The binder covered a largely helical surface of a bacterial DUF5655 domain-containing protein, where acidic side chains lay among alanines and larger nonpolar residues, along with an adjoining loop. All structures and binding outcomes described here were computed, and no binder was made or assayed.

Target sequence: MIPASERAFFIGHESALPIYERLREAVCALDEGIEVRVGRSQLSFYGRHMFAAVSFLKARKAADRPPVYLTLTVGLPFRLDTPRVDVATEPYPGRWTHHLTLSLEADVDEELMAWVAEAYDFSEAKR

Starting nanobody (VHH) sequence: DVQLVESGGGLVQPGGSLRLSCAASESIERINQIAWYRQGPGEQRELVAVILKRGRKFYADSVKGRFTISRDNAKNMVYLLMSNLRPEDTAVYYCNRQSGGPWGQGTQVTVSS

Predicted starting complex, target first:
Amino acid sequence: MIPASERAFFIGHESALPIYERLREAVCALDEGIEVRVGRSQLSFYGRHMFAAVSFLKARKAADRPPVYLTLTVGLPFRLDTPRVDVATEPYPGRWTHHLTLSLEADVDEELMAWVAEAYDFSEAKR
Amino acid sequence: DVQLVESGGGLVQPGGSLRLSCAASESIERINQIAWYRQGPGEQRELVAVILKRGRKFYADSVKGRFTISRDNAKNMVYLLMSNLRPEDTAVYYCNRQSGGPWGQGTQVTVSS
Repeated sequence: MIPASERAFFIGHESALPIYERLREAVCALDEGIEVRVGRSQLSFYGRHMFAAVSFLKARKAADRPPVYLTLTVGLPFRLDTPRVDVATEPYPGRWTHHLTLSLEADVDEELMAWVAEAYDFSEAKR
Repeated sequence: DVQLVESGGGLVQPGGSLRLSCAASESIERINQIAWYRQGPGEQRELVAVILKRGRKFYADSVKGRFTISRDNAKNMVYLLMSNLRPEDTAVYYCNRQSGGPWGQGTQVTVSS
């Protein structure tokens, strides 16, 4: 079901593709209008604006990074207080960028999706 | 600091229903996410349901179709309506902001004949 352009992002990282397939299905189910845009270093989820992205960014230290992983980046109006977040920064007041490392399909759970849905709702409220 | 206090637990027979309440110390309109978690004997705390500020809801697979989370902004309350309860739903139930924060004492739900 994944377009060829998106699958190509995973050349050399094919073991991470099942994680992405699970995540893509769940994210796109939030709204019919959600699109994926393919970039050089990330796949970005868009409504009216970008609200989340996946990449192979090495947010977690090498000693703790699983051999198969996918990094989820989400923008929220608050900082998450959870060990699941590897990096959180506030590039603008009231806008927090979070990087989370996913290593299993099961990491795409209802807790994660509630955060992604919040990022989507936050993004859609912007003008 | 918002405080969330759980209530409404009790003993119920299998197949029965129970409504848990989560009372907030301040307006829940300012709280982005409120969630119900549960912890059974010897188990890790697990997510049960989440309600977002704009009303979007999420449920663990184990409770989909049986539990309903809702919010009442006028009363500063979040509810968990539990239907068709099973012995495996026995746990201490907690509400918390999914962004984090201190845990309350919880409310015990026991499903037993």

Residues were numbered sequentially along each chain. In the starting model, the binder's CDR1 met target F78, A114 and E118, its CDR2 followed the target helix from E110 to D121, and its CDR3 reached target F78, D81, E111 and W115. Each candidate carried mutations in the binder and was compared with the template, the best design up to that point.

Introducing G to A at position 101 weakened predicted binding. The original CDR3 glycine only grazed target D81, and the candidate could not be placed reliably on the target. So marginal a contact did not explain the loss, and the starting design remained the template.

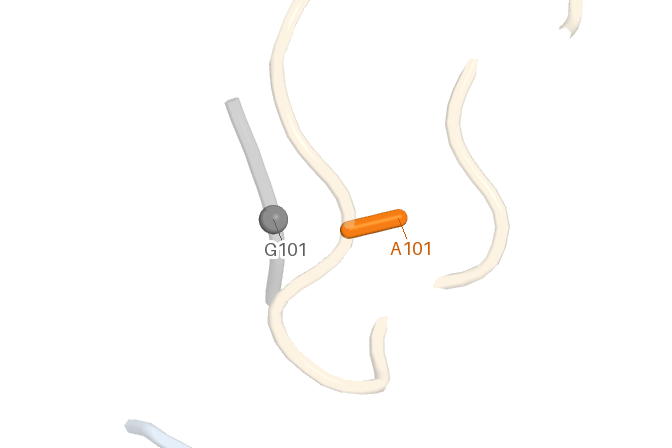
G to A at position 101, with the old side chain gray and the new one orange; target residues, blue in other close-ups, are too distant to be drawn. The close-ups each come from a single predicted structure, whose polar contacts are dashed; the description keeps to bonds found in a majority of the models.

Per the model, combining R to W at position 56, F to Y at position 58 and Y to H at position 59 probably lowered affinity sharply. Binder R56 had formed a salt bridge with target D121 and a hydrogen bond to the backbone of target L30. Binder F58 had rested against target E110, M113, A114 and A117, while binder Y59 only brushed target E110. No dependable binding mode emerged, and the three CDR2 mutations, whose effects could not be separated, were dropped.

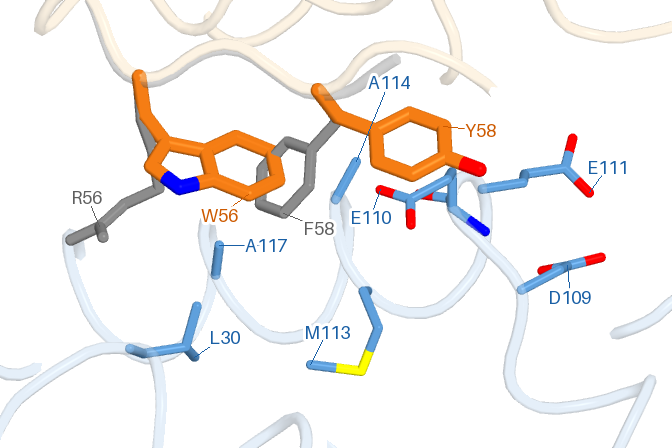
R to W at position 56 and F to Y at position 58, overlaid on the template's pose near target L30, E110, M113, A114 and A117.

With R to G at position 54 and S to L at position 99, binding was expected to be much weaker than the template's. Binder R54 had leaned on target D121, and binder S99 had touched target F78 while sharing a backbone hydrogen bond with target D81. Leucine may have crowded that loop, or glycine loosened CDR2, but the uncertain pose settled neither possibility. The template stood.

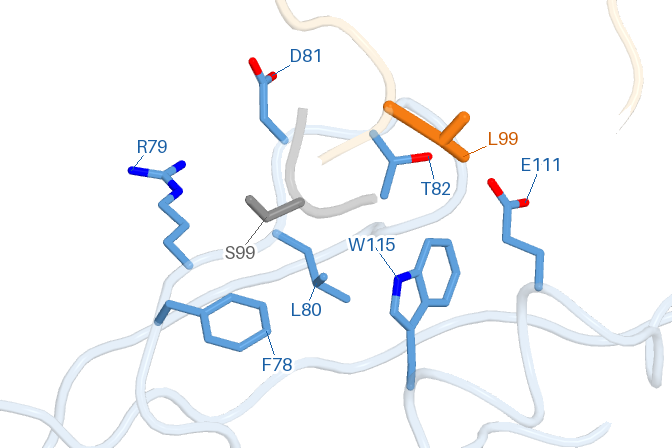
S to L at position 99, overlaid on the template's pose near target F78, L80, D81 and W115.

When R to G at position 56 was introduced alone, predicted binding weakened greatly, and the mutation was discarded. The model found no convincing placement. Glycine could supply neither the salt bridge to target D121 nor a side-chain hydrogen bond to target L30, which suggested that the arginine anchored this end of the interface.

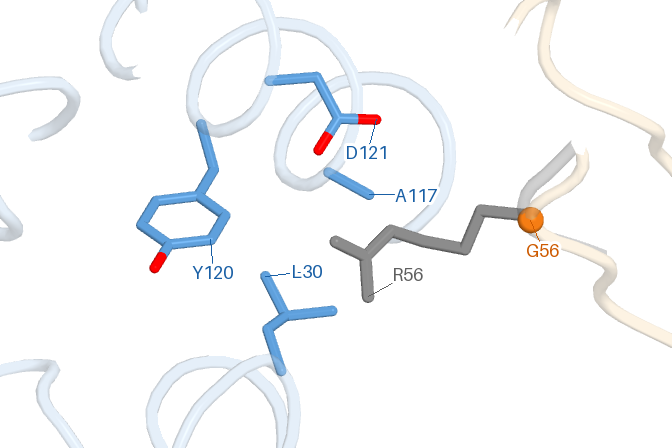
R to G at position 56, overlaid on the template's pose near target L30, A117, Y120 and D121.

The model indicated that N to K at position 32, L to K at position 52 and G to D at position 100 together probably cut affinity severely. Binder N32 had contacted target F78 and E118, binder L52 had covered target A117 and E118, and binder G100 had skimmed target D81. Although lysines might seem suited to an acidic surface, one replaced a nonpolar contact, and the aspartate may have been repelled by target D81. No reliable pose was available to check either idea, and none of the mutations was kept.

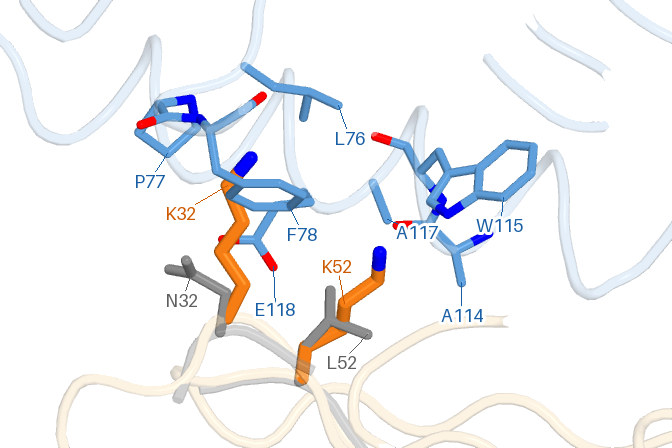
L to K at position 52 and N to K at position 32, overlaid on the template's pose near target F78, A117 and E118.

For N to Q at position 32, expected binding was far weaker than the template's. Glutamine preserved the amide and added just one methylene, yet the complex became ill-defined. The fit against target F78 and E118 may therefore have depended on side-chain length, and asparagine was retained.

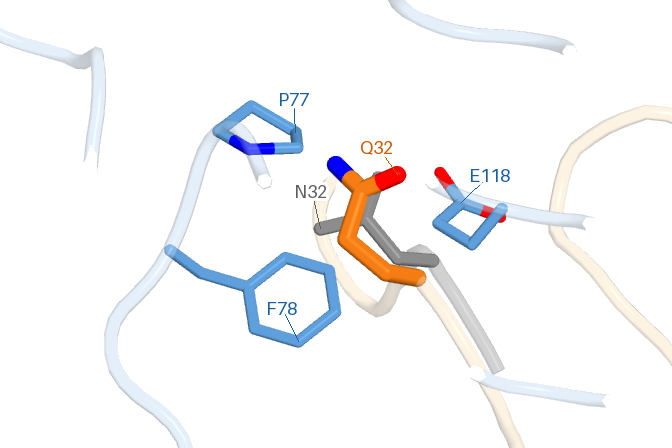
N to Q at position 32, with target P77, F78 and E118.

Introducing R to K at position 56 with F to Y at position 58 greatly weakened predicted binding, so the template was unchanged. Lysine kept the positive charge that had paired with target D121 but lacked arginine's broad hydrogen-bonding group. Tyrosine added a hydroxyl to a ring that had lain on nonpolar target M113, A114 and A117. Either conservative mutation could have been responsible, and the candidate's placement was too uncertain to say.

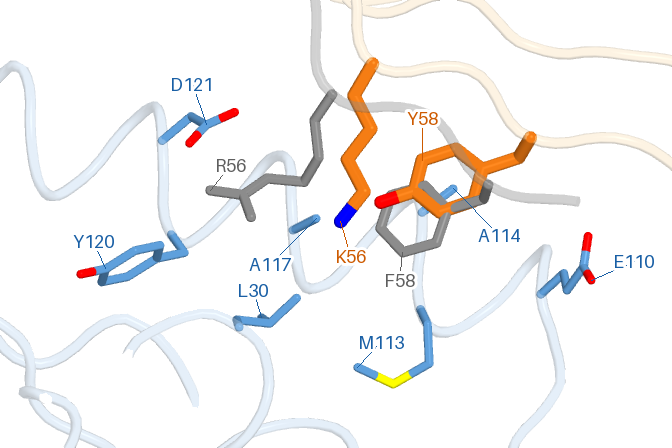
F to Y at position 58 and R to K at position 56, with target L30, M113, A114, A117 and D121.

Per the model, K to S at position 53 with R to S at position 54 probably boosted affinity. Binder position 53 made no lasting target contact before or after. Where binder R54 had merely rested against target D121, S54 hydrogen-bonded to it, and binder N32 gained a hydrogen bond to target E118. A short, well-placed donor may have suited this edge better than extra positive charge, although neither mutation was tested alone. Both entered the template.

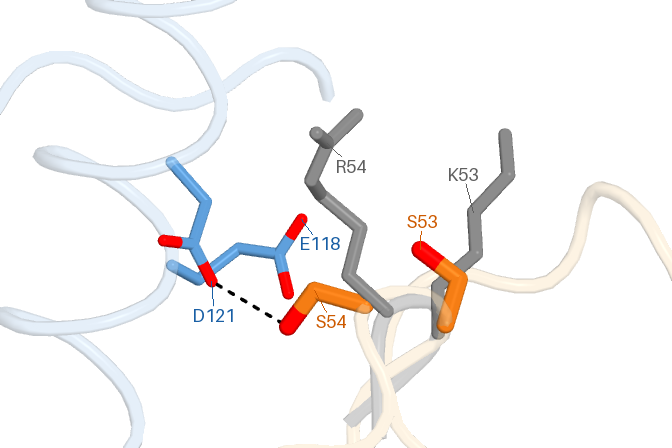
R to S at position 54 and K to S at position 53, with target E118 and D121.

The candidate bearing R to H at position 56 and Y to N at position 59 was expected to bind far more weakly than the new template. There, binder R56 had lain against target D121 in a salt bridge, while binder Y59 scarcely reached target E110. Histidine, shorter and mostly uncharged, was unlikely to sustain that bridge, in line with the other arginine replacements. The pair gave no trustworthy pose and was set aside.

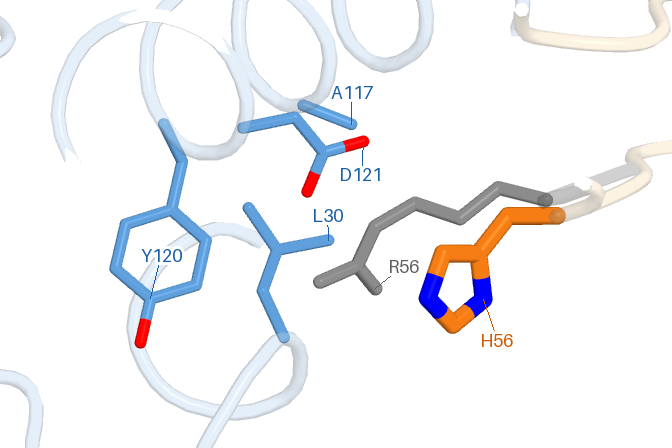
R to H at position 56, overlaid on the template's pose near target L30, A117, Y120 and D121.

When Q to D at position 33, S to Y at position 54 and S to K at position 99 were introduced, predicted binding fell steeply. Binder Q33 had hydrogen-bonded to the backbone of target A114 and touched target E118, so aspartate plausibly brought like charges together. The other mutations replaced small serines beside target D121 and the target loop at F78 and D81 with much larger residues. The binding mode was unresolved, and all three were dropped.

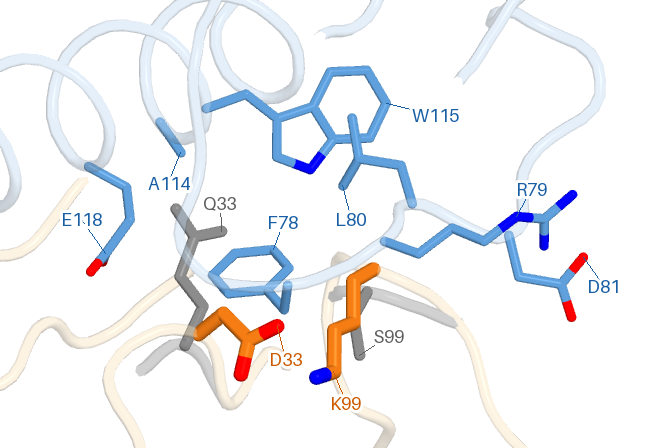
S to K at position 99 and Q to D at position 33, overlaid on the template's pose near target F78, D81, A114 and E118.

According to the model, I to L at position 28, Q to M at position 33 and K to T at position 57 together probably raised affinity substantially. Binder M33 gave up glutamine's hydrogen bond to target A114 but extended its packing from target A114 and E118 to F78 and W115. Binder Y59 gained a backbone hydrogen bond to target E110, and binder Q98 gained hydrogen bonds to target W115 and the D81 backbone, while binder L47 lost contact with target E110.

Binder positions 28 and 57 had no consistent target contact in either form. Methionine's flexible, nonpolar chain against two aromatic rings was thus the likeliest explanation, though its contribution was not isolated. All three mutations were carried forward.

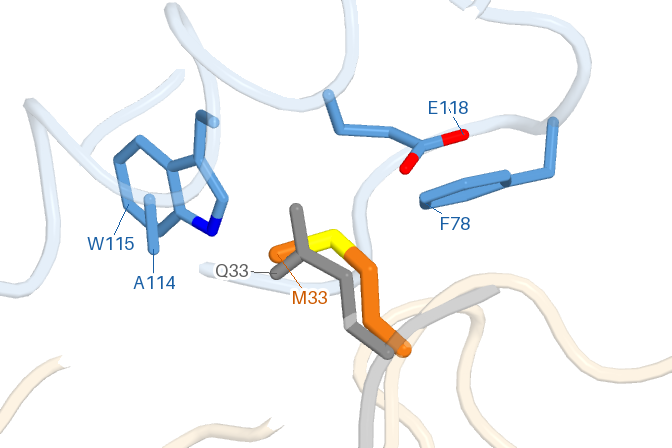
Q to M at position 33, with target F78, A114, W115 and E118.

For G to A at position 101, now made on this template, expected binding was on par with the template's. Neither residue engaged the target steadily, although binder M33 lost its contact with target A114. The mutation's earlier cost apparently depended on the surrounding sequence. Glycine was kept.

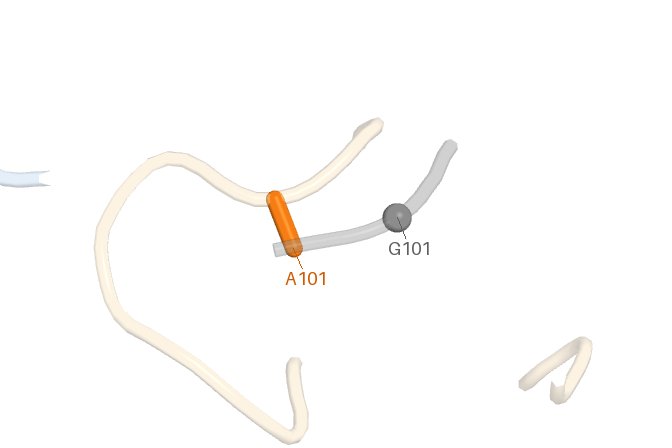
G to A at position 101, with no target residue near enough to be drawn.

Introducing V to S at position 50 and Y to S at position 59 weakened predicted binding severely. Binder V50 had packed against target A114, and binder Y59 had bonded to target E110 through its backbone. Serine could in principle keep a backbone bond, so lost nonpolar packing or poorer support for CDR2 seemed more likely causes. The candidate lacked a credible pose and was rejected.

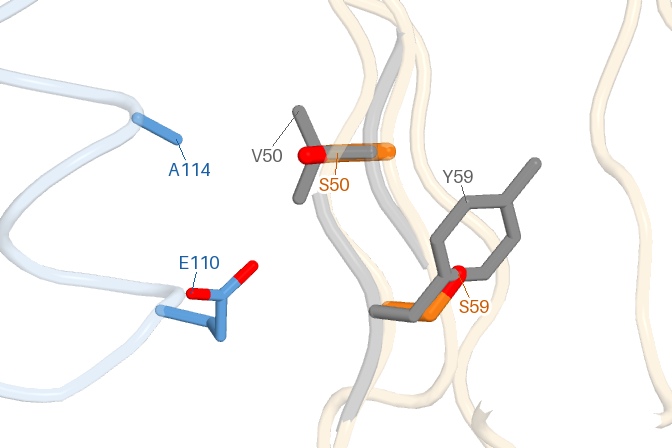
Y to S at position 59 and V to S at position 50, overlaid on the template's pose near target E110 and A114.

Per the model, S to N at position 53, F to V at position 58 and Y to R at position 59 probably reduced affinity greatly. Binder S53 had only brushed target E118, and the bond from binder Y59 to target E110 had used the backbone. Binder F58, however, had spanned the target helix from E110 to A117, a reach valine could hardly match. With no reliable placement, that explanation remained an inference, and the template stood.

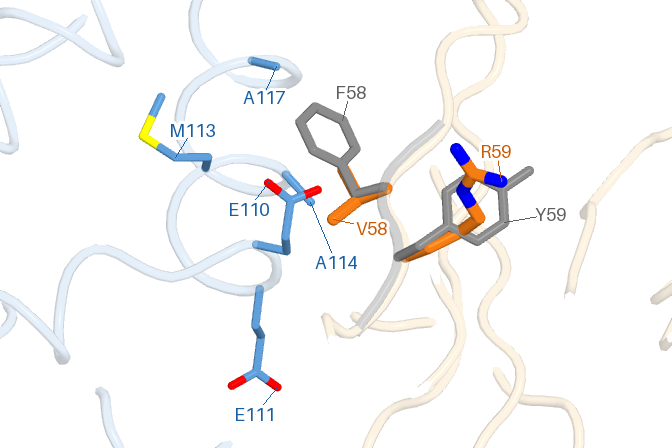
F to V at position 58 and Y to R at position 59, overlaid on the template's pose near target E110, M113, A114 and A117.

With I to V at position 34, binding was expected to be about level with the template's. Neither side chain held a target contact, but the interface shifted. Binder Y37 gained a hydrogen bond to target E111, and binder L47 and Q98 met target E110 and F78, respectively. Meanwhile, the hydrogen bonds from binder Y59 to target E110 and from binder Q98 to target D81 and W115 disappeared. These changes appeared to cancel, and isoleucine stayed.

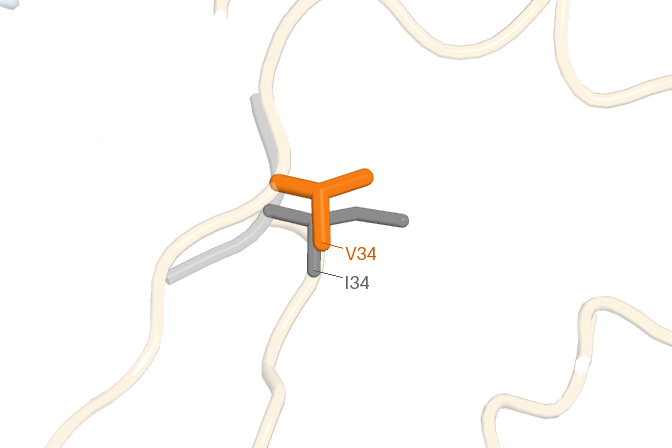
I to V at position 34, with no target residue near enough to be drawn.

When Q to N at position 98 was introduced, predicted binding improved. Binder Q98 had hydrogen-bonded to target W115 and the D81 backbone, whereas N98 lay against target F78. Binder S99 left target F78 and took over the backbone bond to target D81. Binder Y37 also gained a hydrogen bond to target E111, and binder L47 regained contact with target E110. The shorter amide may have let CDR3 settle more comfortably along the target loop, and this candidate became the template.

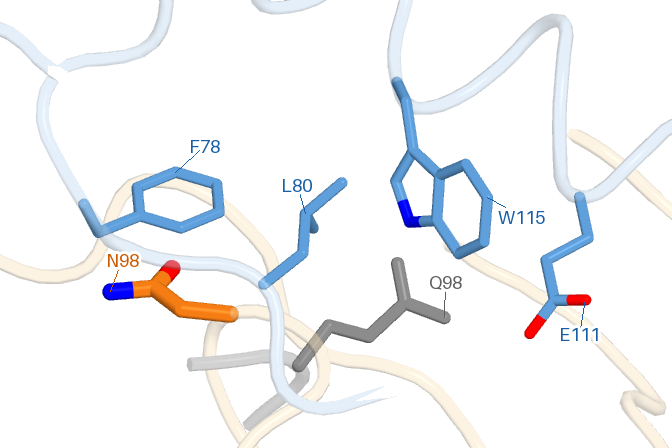
Q to N at position 98, with target F78, L80, E111 and W115.

The model suggested that S to G at position 99 probably left affinity about the same. Glycine kept the backbone hydrogen bond with target D81 but lost serine's hydrogen bond and packing with target W115, and binder M33 lost contact with target A114. The backbone interaction thus seemed to matter more here than the hydroxyl. The template retained serine.

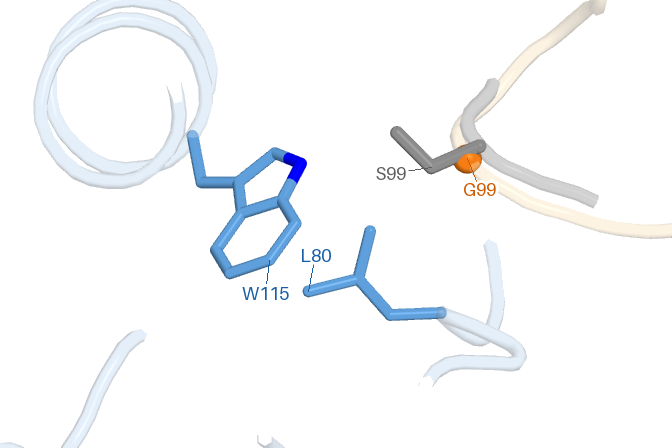
S to G at position 99, with target L80 and W115.

The best design overall combined I to L at position 28, Q to M at position 33, K to S at position 53, R to S at position 54, K to T at position 57 and Q to N at position 98. Its interface was modelled with confidence, and its predicted binding was far stronger than the starting design's.

Final sequence: DVQLVESGGGLVQPGGSLRLSCAASESLERINMIAWYRQGPGEQRELVAVILSSGRTFYADSVKGRFTISRDNAKNMVYLLMSNLRPEDTAVYYCNRNSGGPWGQGTQVTVSS

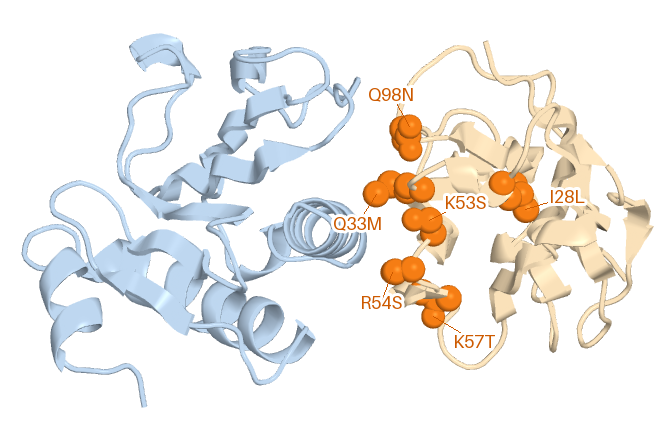
The whole final complex, with the target pale blue, the binder pale orange and side chains that differ from the start as orange spheres.

Overall, the predictions favored a nonpolar center with precisely placed polar groups around it. Binder M33, V50, L52 and F58 covered target M113, A114, W115 and A117. At one end of that helix, binder R56 and the small donor S54 engaged target D121, with the arginine also reaching the backbone of target L30. At the other, binder Y37, L47, K64 and the Y59 backbone met target E110 and E111. Beside target F78, asparagine was preferred to glutamine at binder positions 32 and 98, while a small residue at position 99 sufficed for backbone pairing with target D81.

The predictions most directly disfavored removing binder R56 or lengthening N32. Evidence from combined mutations also argued against replacing binder F58, making positions 50 or 52 polar, placing an acid at position 33 or adding bulk at position 99. Despite the target's acidic surface, the model favored close fit and specific hydrogen bonds over added positive charge.